Biochemist: The target is a bacterial DUF2750 domain-containing protein, with this sequence: MGQSSAQYHQFFIEIKKSEKIWTLRDEGGFPSPISVSGNRVMPFWSSKRRVQSIIKNVNTYSLFKSYEISYQDFIDRWLPGLKNDHFLVGINWTGSKVTGYDLEPEEVLKHLNNLIF

The starting minibinder is: SFKNFLKDPKARKEAYIRMIVLLRKERRRVKGEKAELTDEEQIEELKKMSLEELQEEARKVKEELREELGNEELFERIVDLNSPEQYVAIPEWD

Structural biologist: All structures and binding effects here are predictions, and experiments might show something different.

Biochemist: The first mutant is L22R. In the binder's first helix, L22 rests against the target's T60 and L63. What does arginine do?

Structural biologist: It brings a large predicted loss. The mutant has no reliable placement on the target, so its contacts are unknown. Probably a long, charged side chain suits this largely nonpolar patch poorly.

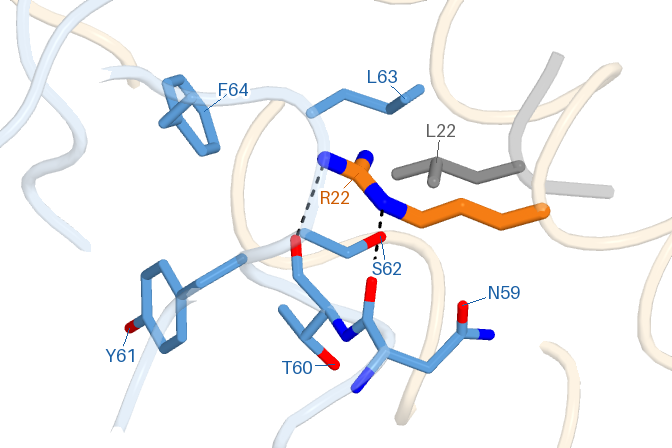
L22R near target N59, T60 and L63, with the old side chain gray, the new one orange and target residues blue. Here and below, any dashes link polar atoms that lie close in one sampled model; the description keeps to bonds found in a majority of the models.

Biochemist: In the binder's tail, W93 lies against target R77 and W78. How does W93I fare?

Structural biologist: That is a predicted loss. The binding pose becomes uncertain. Isoleucine is hydrophobic too, but may be unable to replace a broad ring lying against arginine and another tryptophan.

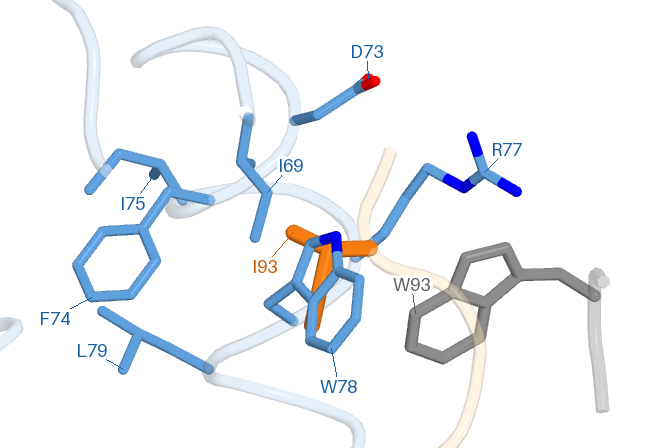
W93I laid onto the earlier design's pose, near target R77 and W78.

Biochemist: R18, in the binder's first helix, forms a salt bridge with target D26 and touches L63 and F64. What about R18E?

Structural biologist: The predicted loss is large. No dependable pose emerges, but reversing the charge would plausibly turn attraction to D26 into repulsion.

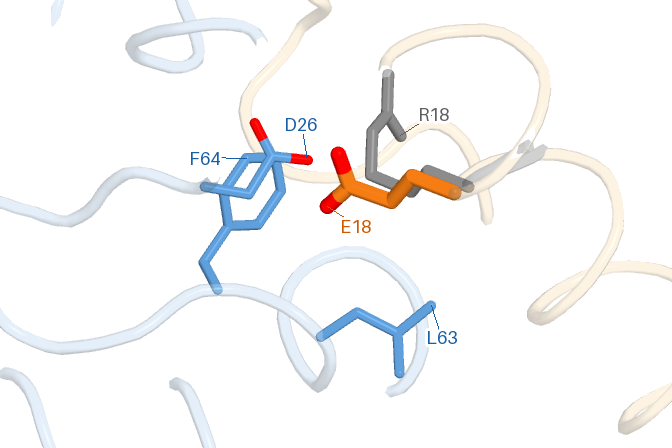
R18E laid onto the earlier design's pose, near target D26, L63 and F64.

Biochemist: The binder's terminal D94 has no stable contact with the target. What happens with D94L?

Structural biologist: Predicted binding is essentially unchanged, so the substitution is not kept. Leucine reaches target F30 and W78, and the backbone of binder V88 gains a hydrogen bond to target R40. However, binder F2 leaves W78, so the changes may cancel.

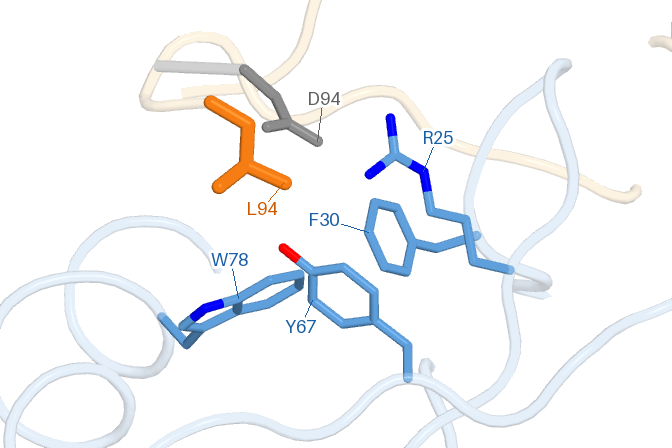
D94L beside target F30 and W78.

Biochemist: In the binder's strand, A89 makes a backbone hydrogen bond with target F30 and touches target F87. And A89Y?

Structural biologist: It comes out about even, and alanine stays. Tyrosine only grazes target G28, G29 and F30. Binder I90 picks up target F30 and W78, while binder A11, E14 and P91 lose contacts. The ring seems to redistribute packing without improving it.

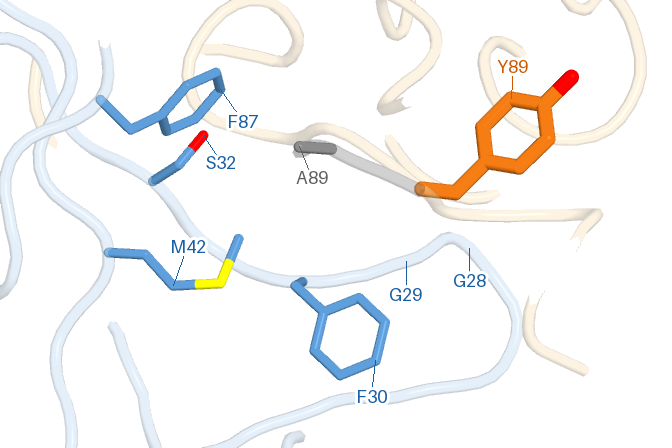
A89Y with target G28, G29, F30 and F87.

Biochemist: K47, in the binder's second helix, forms a salt bridge with target E27. What does K47N do?

Structural biologist: It gives a predicted loss. The pose is too uncertain to read, but short, neutral asparagine presumably cannot replace that charge pairing.

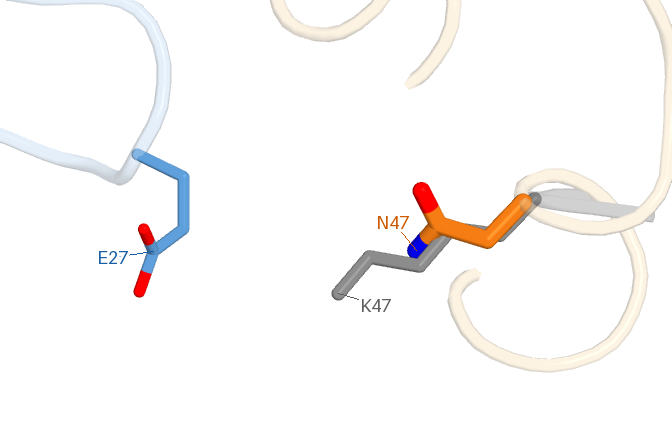
K47N beside target E27.

Biochemist: P91, in the binder's tail, sits against target F30. How does P91Y compare?

Structural biologist: There is no appreciable predicted change, so the starting design remains the running best. Tyrosine touches target F30 and W78, and binder F2 also reaches F30. Meanwhile, binder A11 and E14 lose their packing against target G28 and E27, respectively, perhaps offsetting the additions.

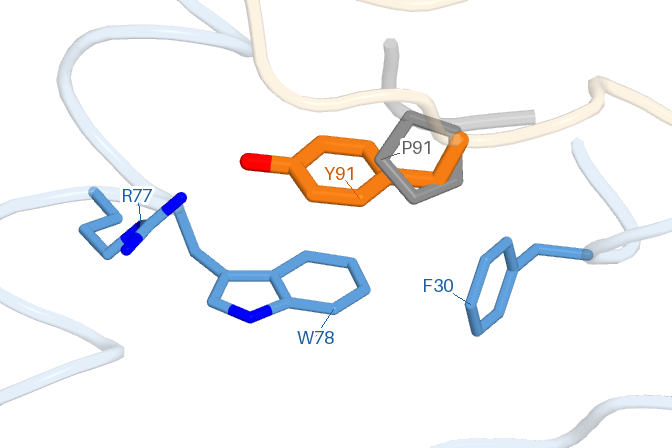
P91Y near target F30, R77 and W78.

Biochemist: E14, in the binder's first helix, touches target E27 and G28, with its charge near that of E27. What comes of E14M?

Structural biologist: A large predicted gain, and this mutant becomes the running best. Methionine touches the same residues. The likely benefit is that it removes repulsion between neighboring carboxylates while keeping a side chain long enough to pack there.

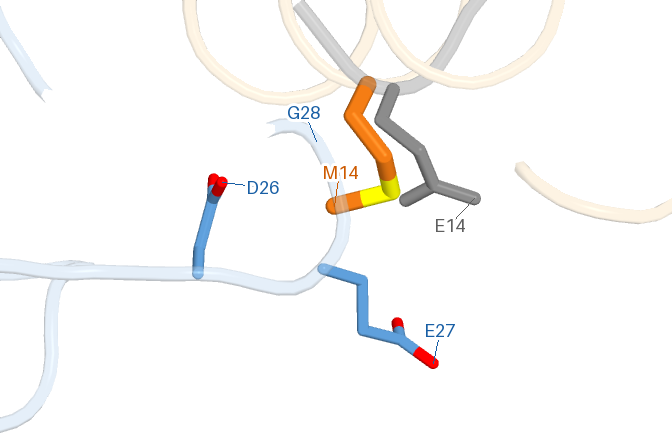
E14M alongside target D26, E27 and G28.

Biochemist: With M14 in place, binder L22 contacts target N59, T60 and L63. What about L22M?

Structural biologist: The result is a predicted loss. Methionine retains N59 and L63 but gives up T60. Hydrophobic character alone seems insufficient here, and leucine's branched shape may fit better.

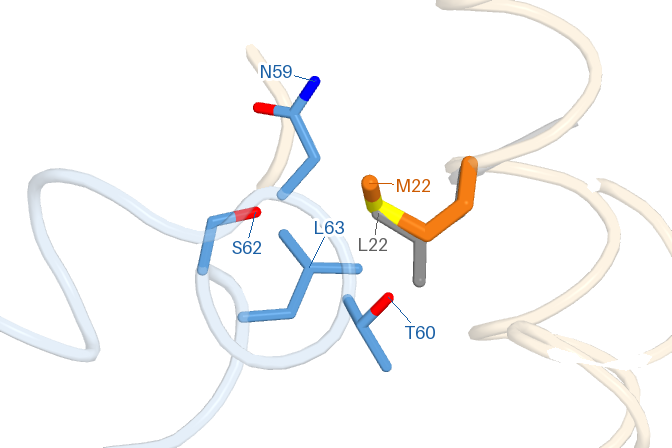
L22M near target N59, T60 and L63.

Biochemist: V88, in the binder's strand, pairs its backbone with target F30 and packs against target F30, S32, R40 and F87. How does V88K do?

Structural biologist: It shows a predicted loss. The backbone bond survives, as do the S32 and F87 contacts, but packing against F30 and R40 goes. Lysine also puts a positive charge near R40, which probably adds repulsion.

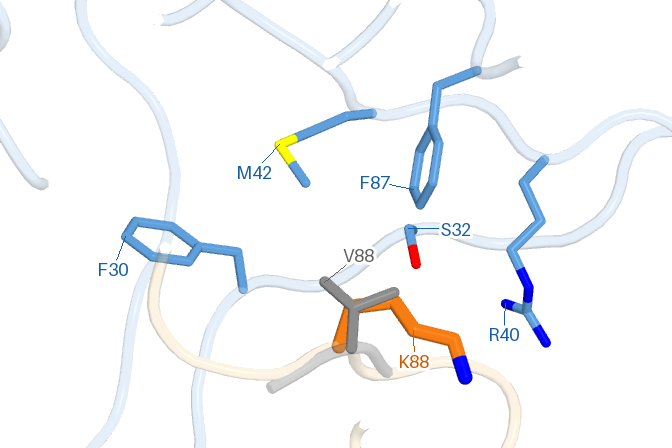
V88K among target F30, S32, R40 and F87.

Biochemist: The binder's S1 only brushes target N84 and D85. What is the effect of S1L?

Structural biologist: A predicted loss. Leucine lies against target G81 and L82, and its backbone hydrogen-bonds to D85. Those contacts look favorable and do not explain the outcome.

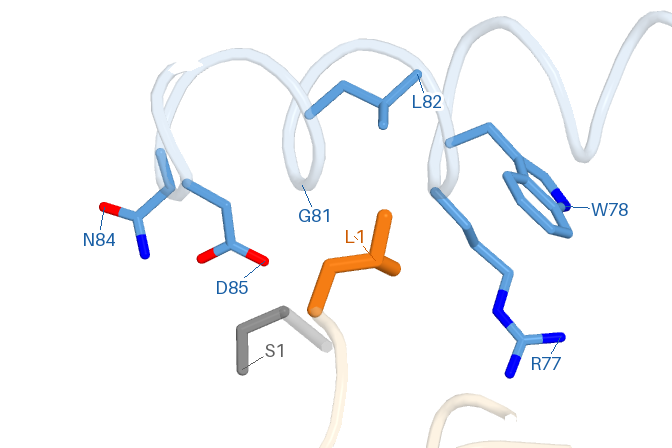
S1L near target G81, L82, N84 and D85.

Biochemist: Just before the binder's strand, Q86 shares a backbone hydrogen bond with target S32 and touches P33. And Q86N?

Structural biologist: This yields a predicted gain, and it joins E14M in the running best. Asparagine keeps those contacts. Elsewhere, the backbones of binder Y87 and I90 gain hydrogen bonds to target S32 and G28, respectively, and binder F2 reaches target F30. The shorter side chain may let the neighboring strand settle more closely against the target.

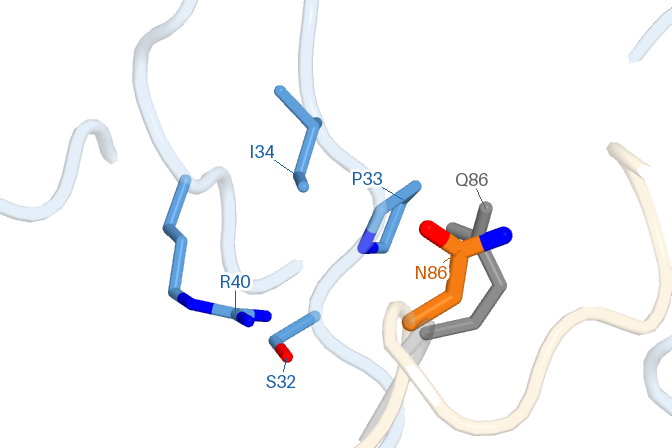
Q86N with target S32, P33, I34 and R40.

Biochemist: In this running best, binder L22 touches target T60 and L63. What does L22F do?

Structural biologist: It produces a large predicted loss. Phenylalanine touches target N59 instead. Binder I43 picks up target L63, but binder R18 and Y87 lose hydrogen bonds to target T60 and S32, and binder F2 leaves target F30. The ring is probably too bulky. Together with arginine and methionine, it suggests a site closely fitted to leucine.

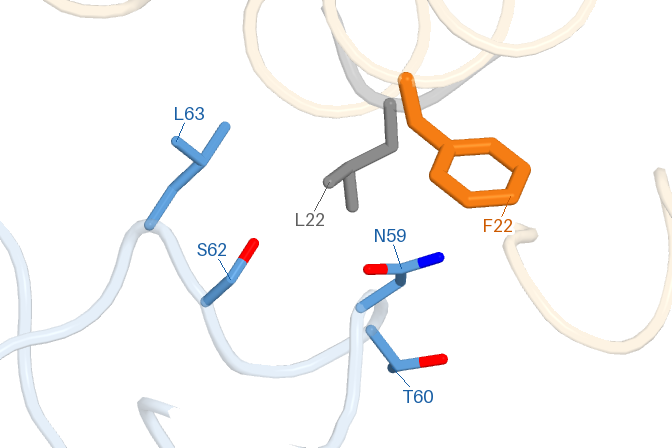
L22F beside target N59, T60 and L63.

Biochemist: The binder's Y87, in the strand, hydrogen-bonds to target D26 and the backbone of G29, while its own backbone bonds to S32. It also packs against target D26, G28, G29 and F64. What about Y87D?

Structural biologist: That mutant has a predicted loss. Aspartate holds only a backbone bond to S32, and the binder shifts. New contacts appear, including a hydrogen bond from binder N82 to target N59, but binder R18 and L22 both lose target T60. Removing the ring probably leaves this surface poorly filled.

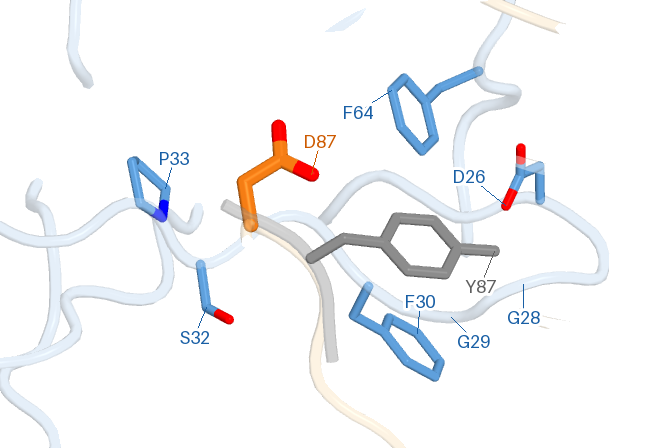
Y87D near target D26, G29, S32 and F64.

Biochemist: Binder N86 has its backbone bond to target S32 and its contact with P33. How does N86L fare?

Structural biologist: A predicted loss follows. Leucine keeps both and adds target P31, Y61 and F64. Yet binder R18 and Y87 lose their hydrogen bonds to the backbones of target T60 and G29, and binder F2 loses target F30. The extra local packing may come at the expense of the wider fit.

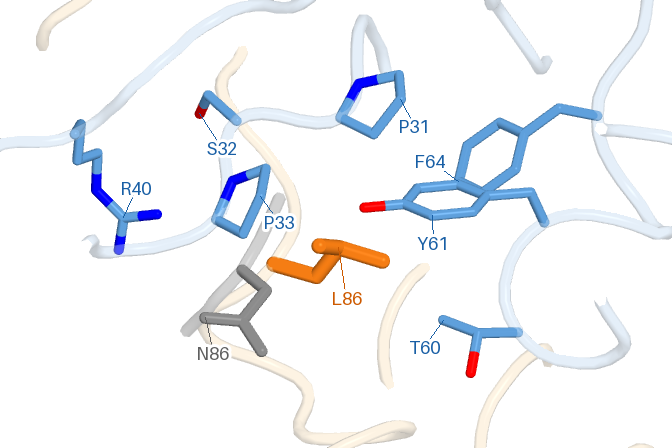
N86L among target P31, S32, P33, Y61 and F64.

Biochemist: Y87F removes the hydroxyl from the binder tyrosine that bonds to target D26 and G29 and rests against F64. What is the outcome?

Structural biologist: It is a predicted loss. Phenylalanine makes only glancing contact with target F30, P31, S32 and R40, and binder F2, R18 and V88 also lose contacts. The hydroxyl likely anchors the ring. Considering aspartate too, the position seems to need both the ring and its polar tip.

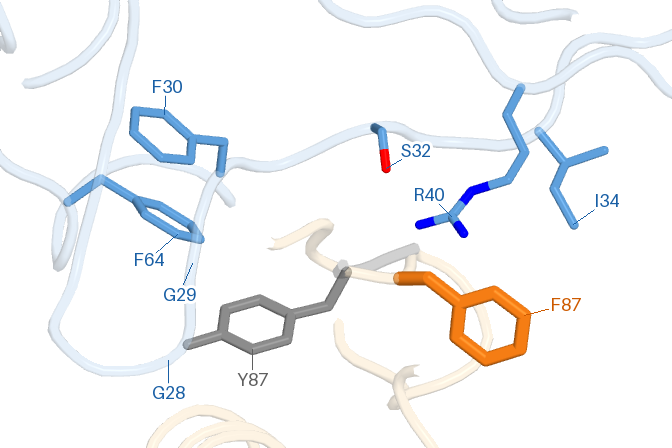
Y87F near target G29, F30, S32, R40 and F64.

Biochemist: Binder R18 now hydrogen-bonds to the backbone of target T60, besides pairing with D26 and touching L63 and F64. What does R18E do in this background?

Structural biologist: Again there is a large predicted loss, with no trustworthy pose. The retained substitutions apparently cannot compensate for a negative charge facing D26.

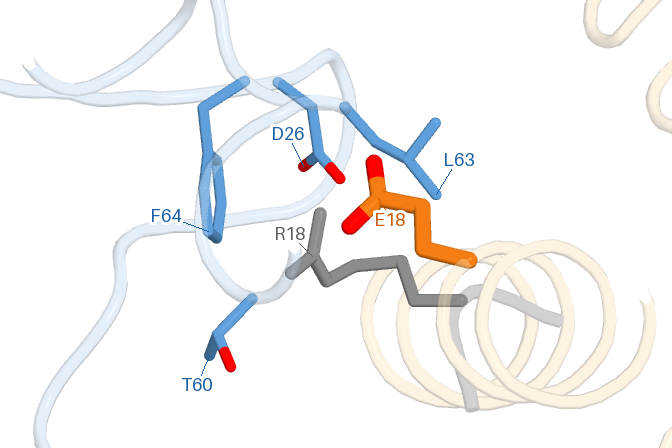
R18E laid onto the earlier design's pose, near target D26, T60, L63 and F64.

Biochemist: And R18A, which puts a small, neutral residue where that arginine meets target D26, T60, L63 and F64?

Structural biologist: Here too the predicted loss is large. Alanine scarcely reaches D26 and L63. Binder F5 and K25 find new contacts, but the salt bridge from binder K47 to target E27 disappears, along with some packing by binder F2 and K10. Avoiding repulsion is evidently not enough, and arginine's charge, reach and hydrogen bonding probably matter together.

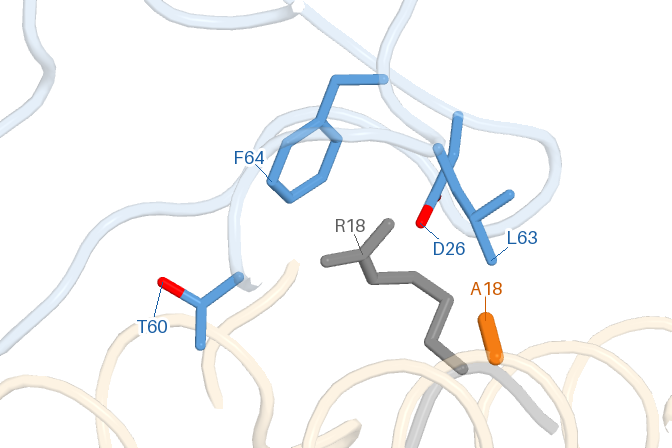
R18A with target D26, T60, L63 and F64.

Biochemist: Which design is best overall?

Structural biologist: The one carrying E14M and Q86N, with a large predicted gain over the start and a confidently modelled interface. Its sequence is: SFKNFLKDPKARKMAYIRMIVLLRKERRRVKGEKAELTDEEQIEELKKMSLEELQEEARKVKEELREELGNEELFERIVDLNSPENYVAIPEWD

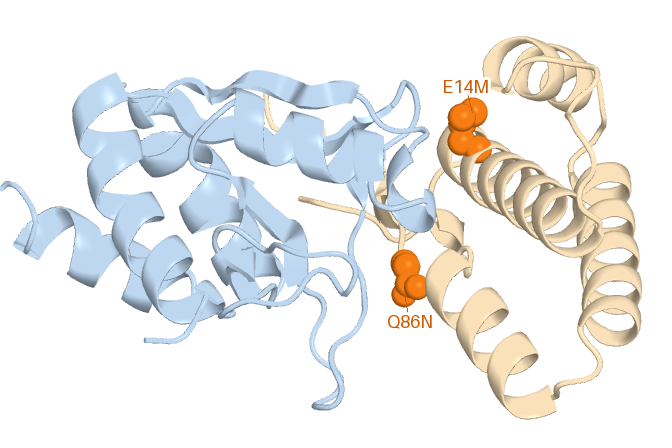
The final complex, with the target pale blue, the binder pale orange and the substituted side chains M14 and N86 as orange spheres.

Biochemist: So what does this target want from a binder?

Structural biologist: On the binder's helices, the predictions favor arginine at 18 to pair with target D26, lysine at 47 to pair with target E27, and leucine at 22 against target T60 and L63. Position 14 does better with an uncharged side chain that can still pack, here methionine.

Around the binder's strand, they favor backbone hydrogen bonds to target G28, F30 and S32, supported by a compact asparagine at 86, tyrosine with its hydroxyl at 87 and nonpolar valine at 88. In the tail, tryptophan at 93 suits target R77 and W78. Binder F2 also fills a hydrophobic patch, though no substitution tests its importance.

The predictions argue against placing like charges beside target D26, E27 or R40, shortening binder R18, or reshaping binder L22. They also give no reward for the added hydrophobic bulk at binder positions 1, 86, 89, 91 and 94, where new contacts often come with the loss of existing ones.